Interviewer: This site on excisionase from Enterobacterales mixes exposed hydrophobic side chains with polar groups. How does a nanobody cover the former while satisfying the latter?

The target is: MINLDCIPISAYCQYTGESVEAINKRLQRQFWIEGVHVLKVNGAKERWIDLVEVSKWARRNKMNLSSLGG

The starting nanobody is: EVQLVESGGGLVQAGGSLRLFCAASGFTDFIILMAWLRQAPGKRREWVAMILSSGTAYYADSVKDRFTISRDNAKNTVSLQMNSLKPEDTAIYFCAALSSRSYSSLRFKSHWGQGTQVTVSS

Modelled complex:
Amino acid sequence: MINLDCIPISAYCQYTGESVEAINKRLQRQFWIEGVHVLKVNGAKERWIDLVEVSKWARRNKMNLSSLGG
Amino acid sequence: EVQLVESGGGLVQAGGSLRLFCAASGFTDFIILMAWLRQAPGKRREWVAMILSSGTAYYADSVKDRFTISRDNAKNTVSLQMNSLKPEDTAIYFCAALSSRSYSSLRFKSHWGQGTQVTVSS
């Protein structure tokens, strides 16, 4: 049975309180990867967040996000 | 215990309308969104519509302008108004919810109803 794996980036930002700019920075610094954590979906107006990959990233990176060089 | 119960499915002629309902109960987590998905025989389950607690709604291109998702926060229900139905809309429609154990947590959980059949005949 398939979970709800992906949601629109604006839905993610509304829930987390993060800005789209913060996500763009995360991509720029390669903490998140285009095509992995943030997806462009054909037929969709906006980018989507892959919640499975985001959860895996968060668990793998047990270090505090405040240590942005790590 | 988390429960999602769908209702309102049935048989309808092409061009007709149908309204689905989903009642949610037993949630102790933060509900991020509620959604409708559908699965036709032999096909992959596909996303149809989502609605956030704020009321912001999202639709798949295939149903845009024909379907409307809405929620009643007081009754903790979500509904899907389906207009201008086509035979290709025939599917089992599932209500789903995405939750998190705490606000802004990245530990997501999904919950599913048992589904309600919608059949559109020509």
């Amino acid at each position: 049975m398939i979970n709800l794996d992906c949601i629109p980036i604006s839905a993610y930002c509304q829930y987390t309180g993060e800005s789209v700019e913060a996500i763009n920075k995360r991509l720029q610094r390669q903490f998140w990867i285009e095509g992995v954590h943030v997806l462009k979906v054909n037929g969709a107006k906006e980018r989507w967040i892959d919640l499975v990959e985001v959860s895996k990233w968060a668990r793998r990176n047990k270090m505090n996000l405040s240590s942005l060089g790590g | 215990e988390v429960q999602l119960v769908e209702s309102g499915g049935g048989l309808v002629q092409a061009g007709g309308s149908l309204r689905l309902f989903c009642a949610a109960s037993g949630f102790t987590d933060f509900i991020i969104l509620m959604a409708w998905l559908r699965q036709a025989p032999g096909k992959r389950r596909e996303w149809v519509a989502m609605i956030l607690s704020s009321g912001t709604a999202y639709y798949a291109d295939s149903v845009k302008d024909r379907f409307t998702i809405s929620r009643d926060n007081a009754k903790n229900t979500v509904s899907l108004q389906m207009n201008s139905l086509k035979p290709e809309d025939t599917a089992i429609y599932f209500c789903a919810a995405l939750s998190s154990r705490s606000y802004s947590s990245l530990r997501f959980k999904s919950h599913w109803g048992q589904g309600t059949q919608v059949t559109v005949s020509s």

Designer: We can compare variants, each against the baseline, meaning the best design so far. All structures and changes in binding are predictions, not measurements. Numbering runs sequentially along each chain and follows no antibody scheme.

Interviewer: The first step is Ile32→Ser in CDR1, where isoleucine rests against target Tyr15. What happens?

Designer: It ranks far lower, with no reliable binding pose. Serine is small and polar, so it probably cannot replace the hydrophobic cover on that ring.

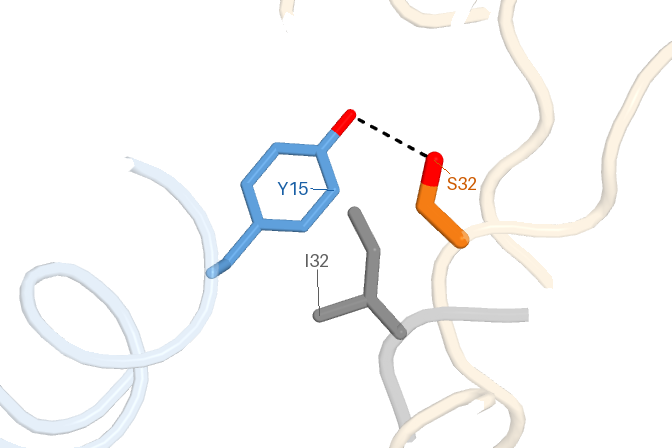
Ile32→Ser beside target Tyr15, with the old side chain gray, the new one orange and target residues blue. Throughout, dashed lines are the polar contacts of just the one model drawn; a bond that most other predictions lack is treated as absent in the text.

Interviewer: In CDR2, Met50 lies against target Trp48. What about Met50→Ile?

Designer: That ranks lower. Isoleucine still meets Trp48, but binder Leu52 and Ser54 lose target Gln14. Branching near the backbone may shift CDR2.

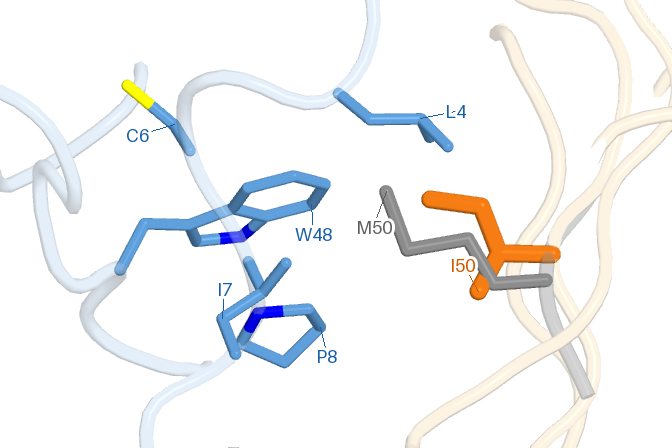
Met50→Ile with target Leu4, Ile7 and Trp48.

Interviewer: And Leu52→His, where leucine touches target Ala11 and Gln14?

Designer: It ranks lower, and no dependable pose emerges. A polar ring may fit this helix surface less well than leucine.

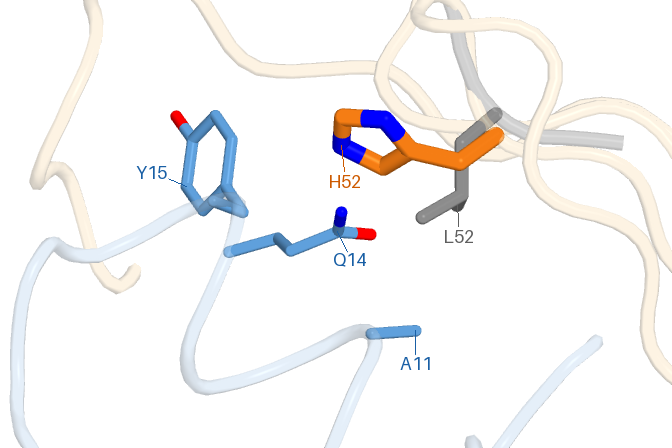
Leu52→His with target Ala11, Gln14 and Tyr15.

Interviewer: Ser100 in CDR3 touches target Tyr15 and hydrogen-bonds to it. How does Ser100→Tyr fare?

Designer: Far lower, with the binder's placement uncertain. There is probably room for a small hydroxyl-bearing side chain here, but little for a ring.

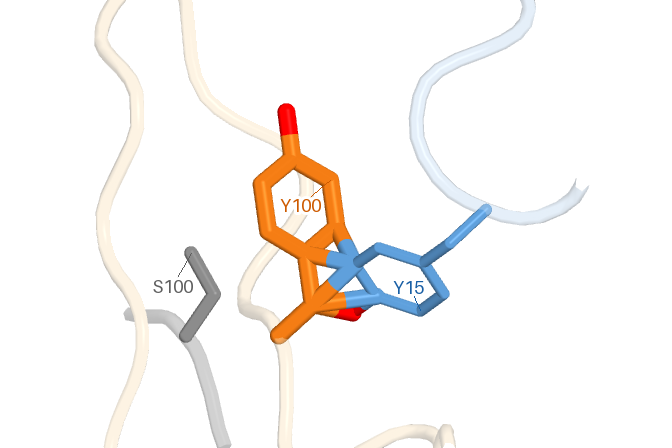
Ser100→Tyr beside target Tyr15.

Interviewer: Binder Tyr103 only grazes that same tyrosine. What does Tyr103→Pro do?

Designer: It ranks higher and becomes the baseline. Proline sits against target Tyr15, while binder Ser104 and Leu106 reach target Leu65, although a few contacts elsewhere go. Proline restricts the backbone and may hold CDR3 in a suitable shape.

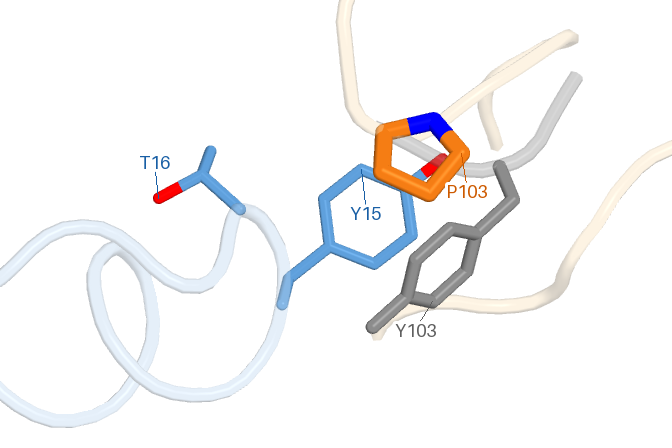
Tyr103→Pro with target Tyr15 and Thr16.

Interviewer: Suppose Leu52→Gln and Ser100→Trp come together, changing the contacts with target Ala11, Gln14 and Tyr15?

Designer: The pair ranks far lower and has no trustworthy pose. Polarity at 52 or bulk at 100 could be responsible, but this step cannot separate them.

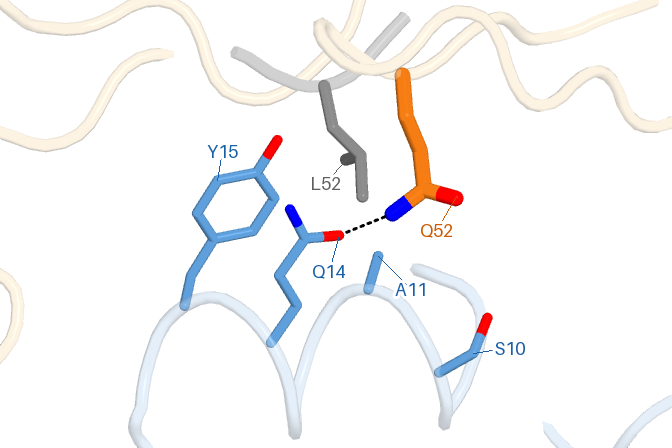
Leu52→Gln with target Ala11, Gln14 and Tyr15.

Interviewer: Binder Tyr58 covers target Pro8 and Ala11 and hydrogen-bonds to Ser10, while binder Phe108 meets target Leu51. What about Tyr58→Asp with Phe108→Tyr?

Designer: This also ranks far lower, without a clear pose. Aspartate trades a broad ring for a charge, and tyrosine adds a hydroxyl near a hydrophobic partner. Either might be costly.

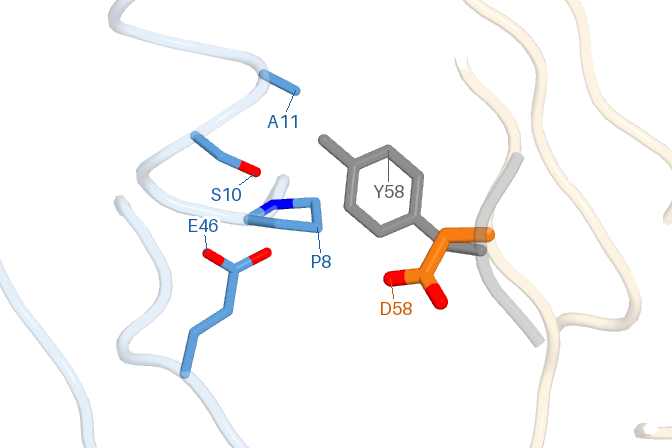
Tyr58→Asp with target Pro8, Ser10, Ala11 and Glu46.

Interviewer: How about Pro103→Ser, replacing the proline on target Tyr15?

Designer: The design ranks lower, so proline stays. Serine only brushes target Tyr15 and Leu65. Proline outranks both a larger and a more flexible residue, suggesting that its shape and rigidity matter.

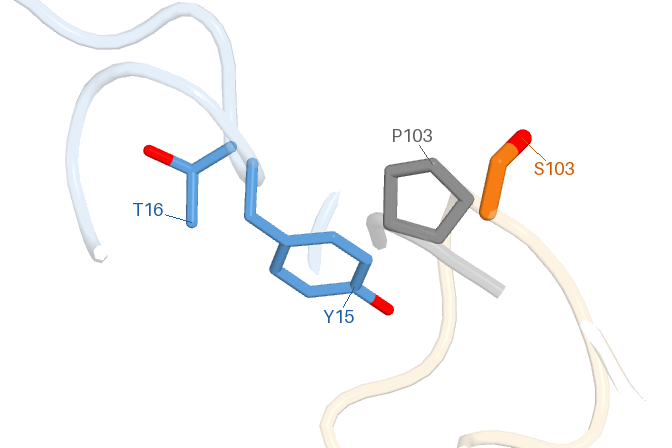
Pro103→Ser with target Tyr15 and Thr16.

Interviewer: And Tyr58→Val alone, at the contact with target Pro8, Ser10 and Ala11?

Designer: It ranks far lower. Valine touches target Trp48 instead, and binder Leu52 loses target Gln14. Hydrophobicity alone seems insufficient: like aspartate, valine lacks tyrosine's long reach and hydroxyl-tipped ring.

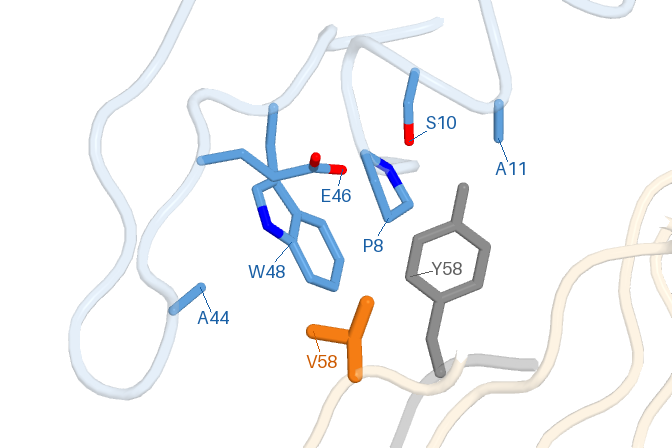
Tyr58→Val with target Pro8, Ser10, Ala11 and Trp48.

Interviewer: What does Leu52→Tyr do where leucine meets target Ala11 and Gln14?

Designer: That mutation ranks far lower and leaves the pose unresolved. The ring may be too bulky. Every replacement here is also more polar than leucine, which fits a preference for a medium-sized aliphatic group.

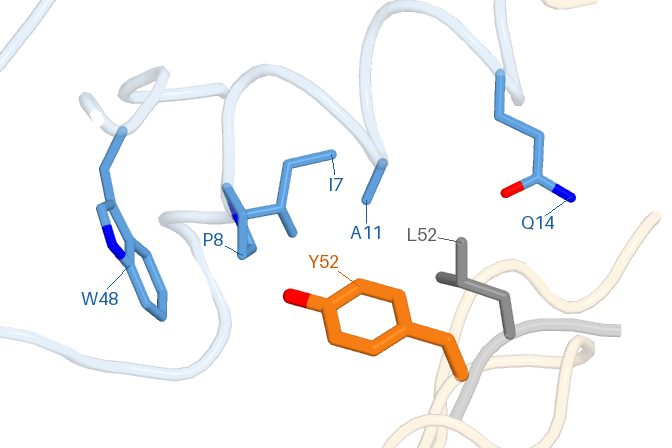
Leu52→Tyr with target Pro8, Ala11 and Gln14.

Interviewer: In CDR1, Ile32 touches target Tyr15 and Leu33 touches target Ile7. What follows from Ile32→Leu plus Leu33→Tyr?

Designer: A far lower rank, with no convincing pose. Altered branching at 32 or crowding at 33 may spoil the fit, though neither is isolated.

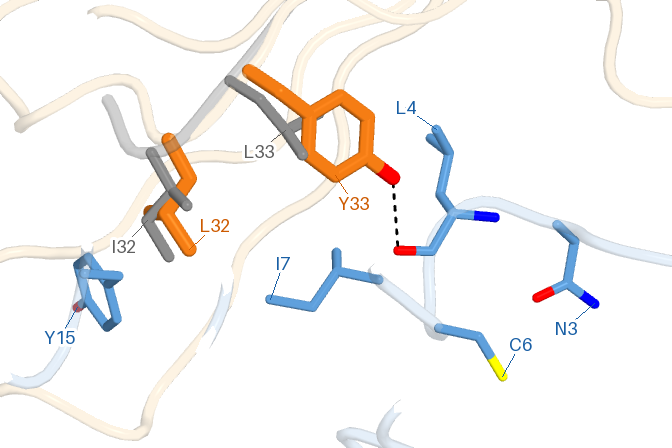
Ile32→Leu and Leu33→Tyr with target Leu4, Ile7 and Tyr15.

Interviewer: In the baseline, Ser110 of CDR3 hardly reaches target Leu4. What about Ser110→Arg?

Designer: This ranks higher and is carried forward. Arginine forms a salt bridge with target Asp5 and hydrogen-bonds to the target backbone at Asn3 and Leu4. Binder Arg45 also gains a hydrogen bond to Asn3. A long, positive side chain seems well suited to the acid and backbone carbonyls of this loop.

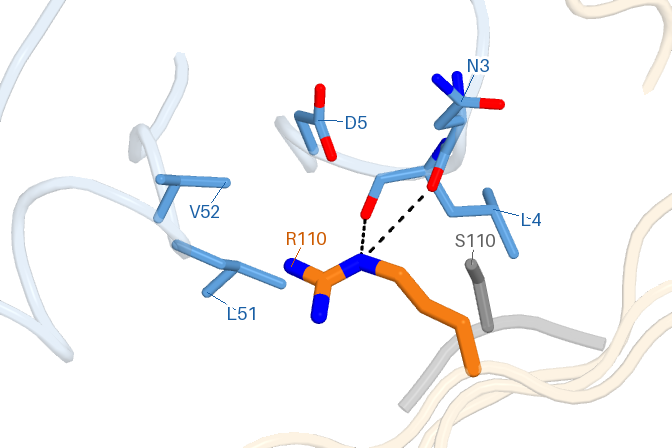
Ser110→Arg with target Asn3, Leu4 and Asp5.

Interviewer: Binder Ala97 also has little contact with target Leu4. How does Ala97→Asp compare?

Designer: It ranks far lower, and the complex has no reliable arrangement. Target contacts don't explain this; the charge might disturb the nanobody's own packing at the base of CDR3.

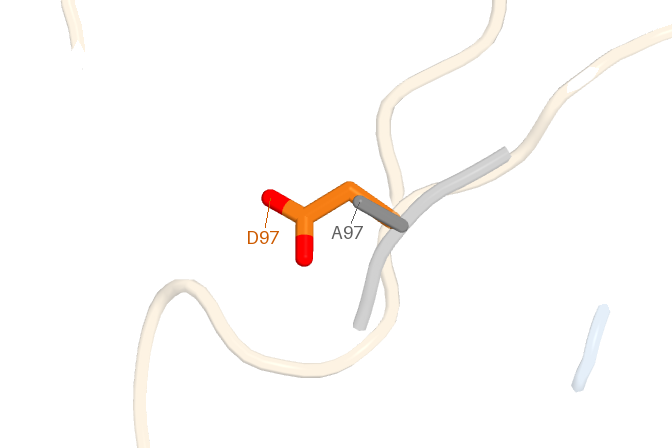
Ala97→Asp laid onto the baseline's pose, with no target residue close enough to draw.

Interviewer: Its neighbour Ala96 just skims target Leu4. And Ala96→Val?

Designer: The rank is about the same, so alanine stays. Binder Val96 and Met50 now contact Leu4, while binder Leu33 and Leu37 let go of it. The gains and losses plausibly cancel.

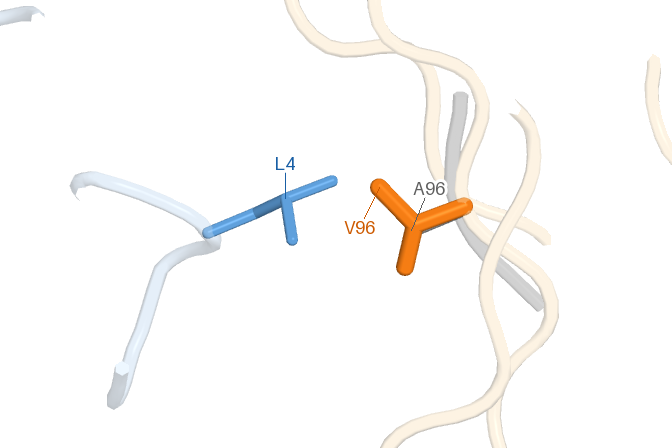
Ala96→Val beside target Leu4.

Interviewer: The baseline's Leu33 lies against target Leu4 and Ile7. What happens with Leu33→Ile?

Designer: It ranks lower. Isoleucine keeps Ile7 but loses Leu4, so the position of the branch appears to matter even at equal size.

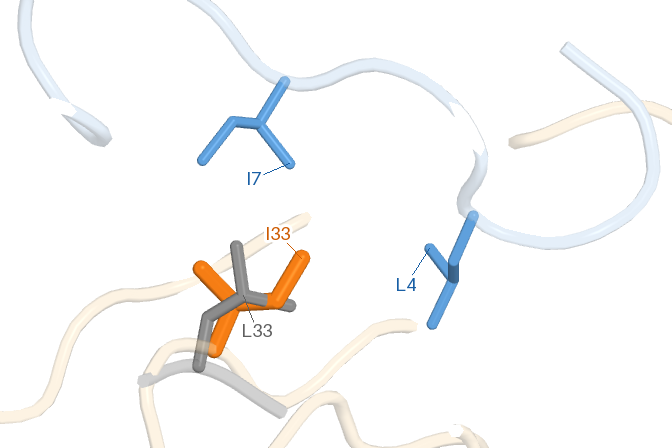
Leu33→Ile with target Leu4 and Ile7.

Interviewer: Next come Ala57→Thr and Ser104→Pro. Alanine has no consistent target partner, and serine shares a backbone hydrogen bond with target Leu65. How do they fare?

Designer: Together they rank higher, and both enter the baseline. Pro104 nestles against target Thr16 and Leu65, while Thr57 still has no regular partner. Binder Thr56 gains a hydrogen bond to target Gln14, and binder Ser105's backbone gains one to target Tyr15, though binder Leu33 loses target Ile7. Proline may stiffen CDR3 and threonine may steady CDR2, but neither can be credited alone.

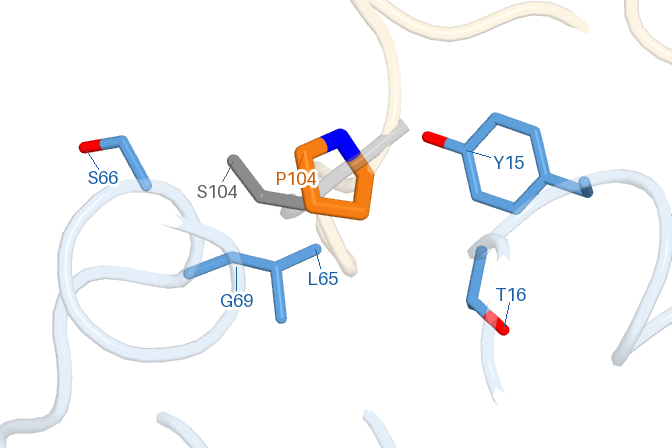
Ser104→Pro with target Tyr15, Thr16 and Leu65.

Interviewer: What about Arg110→Ser on this baseline, where arginine engages target Asn3, Leu4 and Asp5?

Designer: It ranks lower, so arginine remains. Serine scarcely reaches Leu4, and binder Leu33, Arg44 and Arg45 lose contacts with the same loop. That supports the idea that Arg110 anchors the target's N-terminal segment.

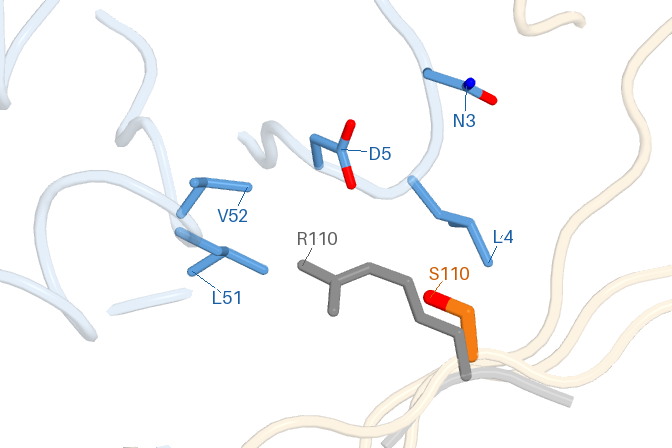
Arg110→Ser with target Asn3, Leu4 and Asp5.

Interviewer: Which design ranks highest overall?

Designer: The one carrying Ala57→Thr, Tyr103→Pro, Ser104→Pro and Ser110→Arg. It ranks far higher than the start, and its interface is predicted with confidence.

Its sequence is: EVQLVESGGGLVQAGGSLRLFCAASGFTDFIILMAWLRQAPGKRREWVAMILSSGTTYYADSVKDRFTISRDNAKNTVSLQMNSLKPEDTAIYFCAALSSRSPPSLRFKRHWGQGTQVTVSS

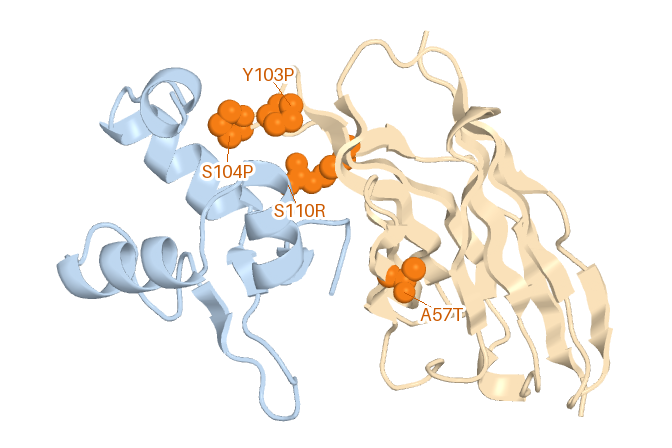
The whole final complex, with the target pale blue, the binder pale orange and side chains that differ from the start as orange spheres.

Interviewer: So what does this target want from a binder?

Designer: The predictions favor surrounding target Tyr15 with hydrophobic Ile32, small Ser100 and rigid Pro103, with Pro104 and Thr57 supported only as a pair. Along that target helix, they favor aliphatic Leu52 and the ring and hydroxyl of Tyr58. Flexible Met50 suits target Trp48, while the N-terminal loop suits binder Leu33 and a long, positive Arg110. Binder Leu98, Leu106 and Phe108 add hydrophobic contacts in the model, though none is varied alone.

For predicted binding, avoid serine at 32, bulky rings at 100, polar or aromatic replacements at 52, short side chains at 58 or 110, isoleucine at 33 or 50, and a negative charge at 97.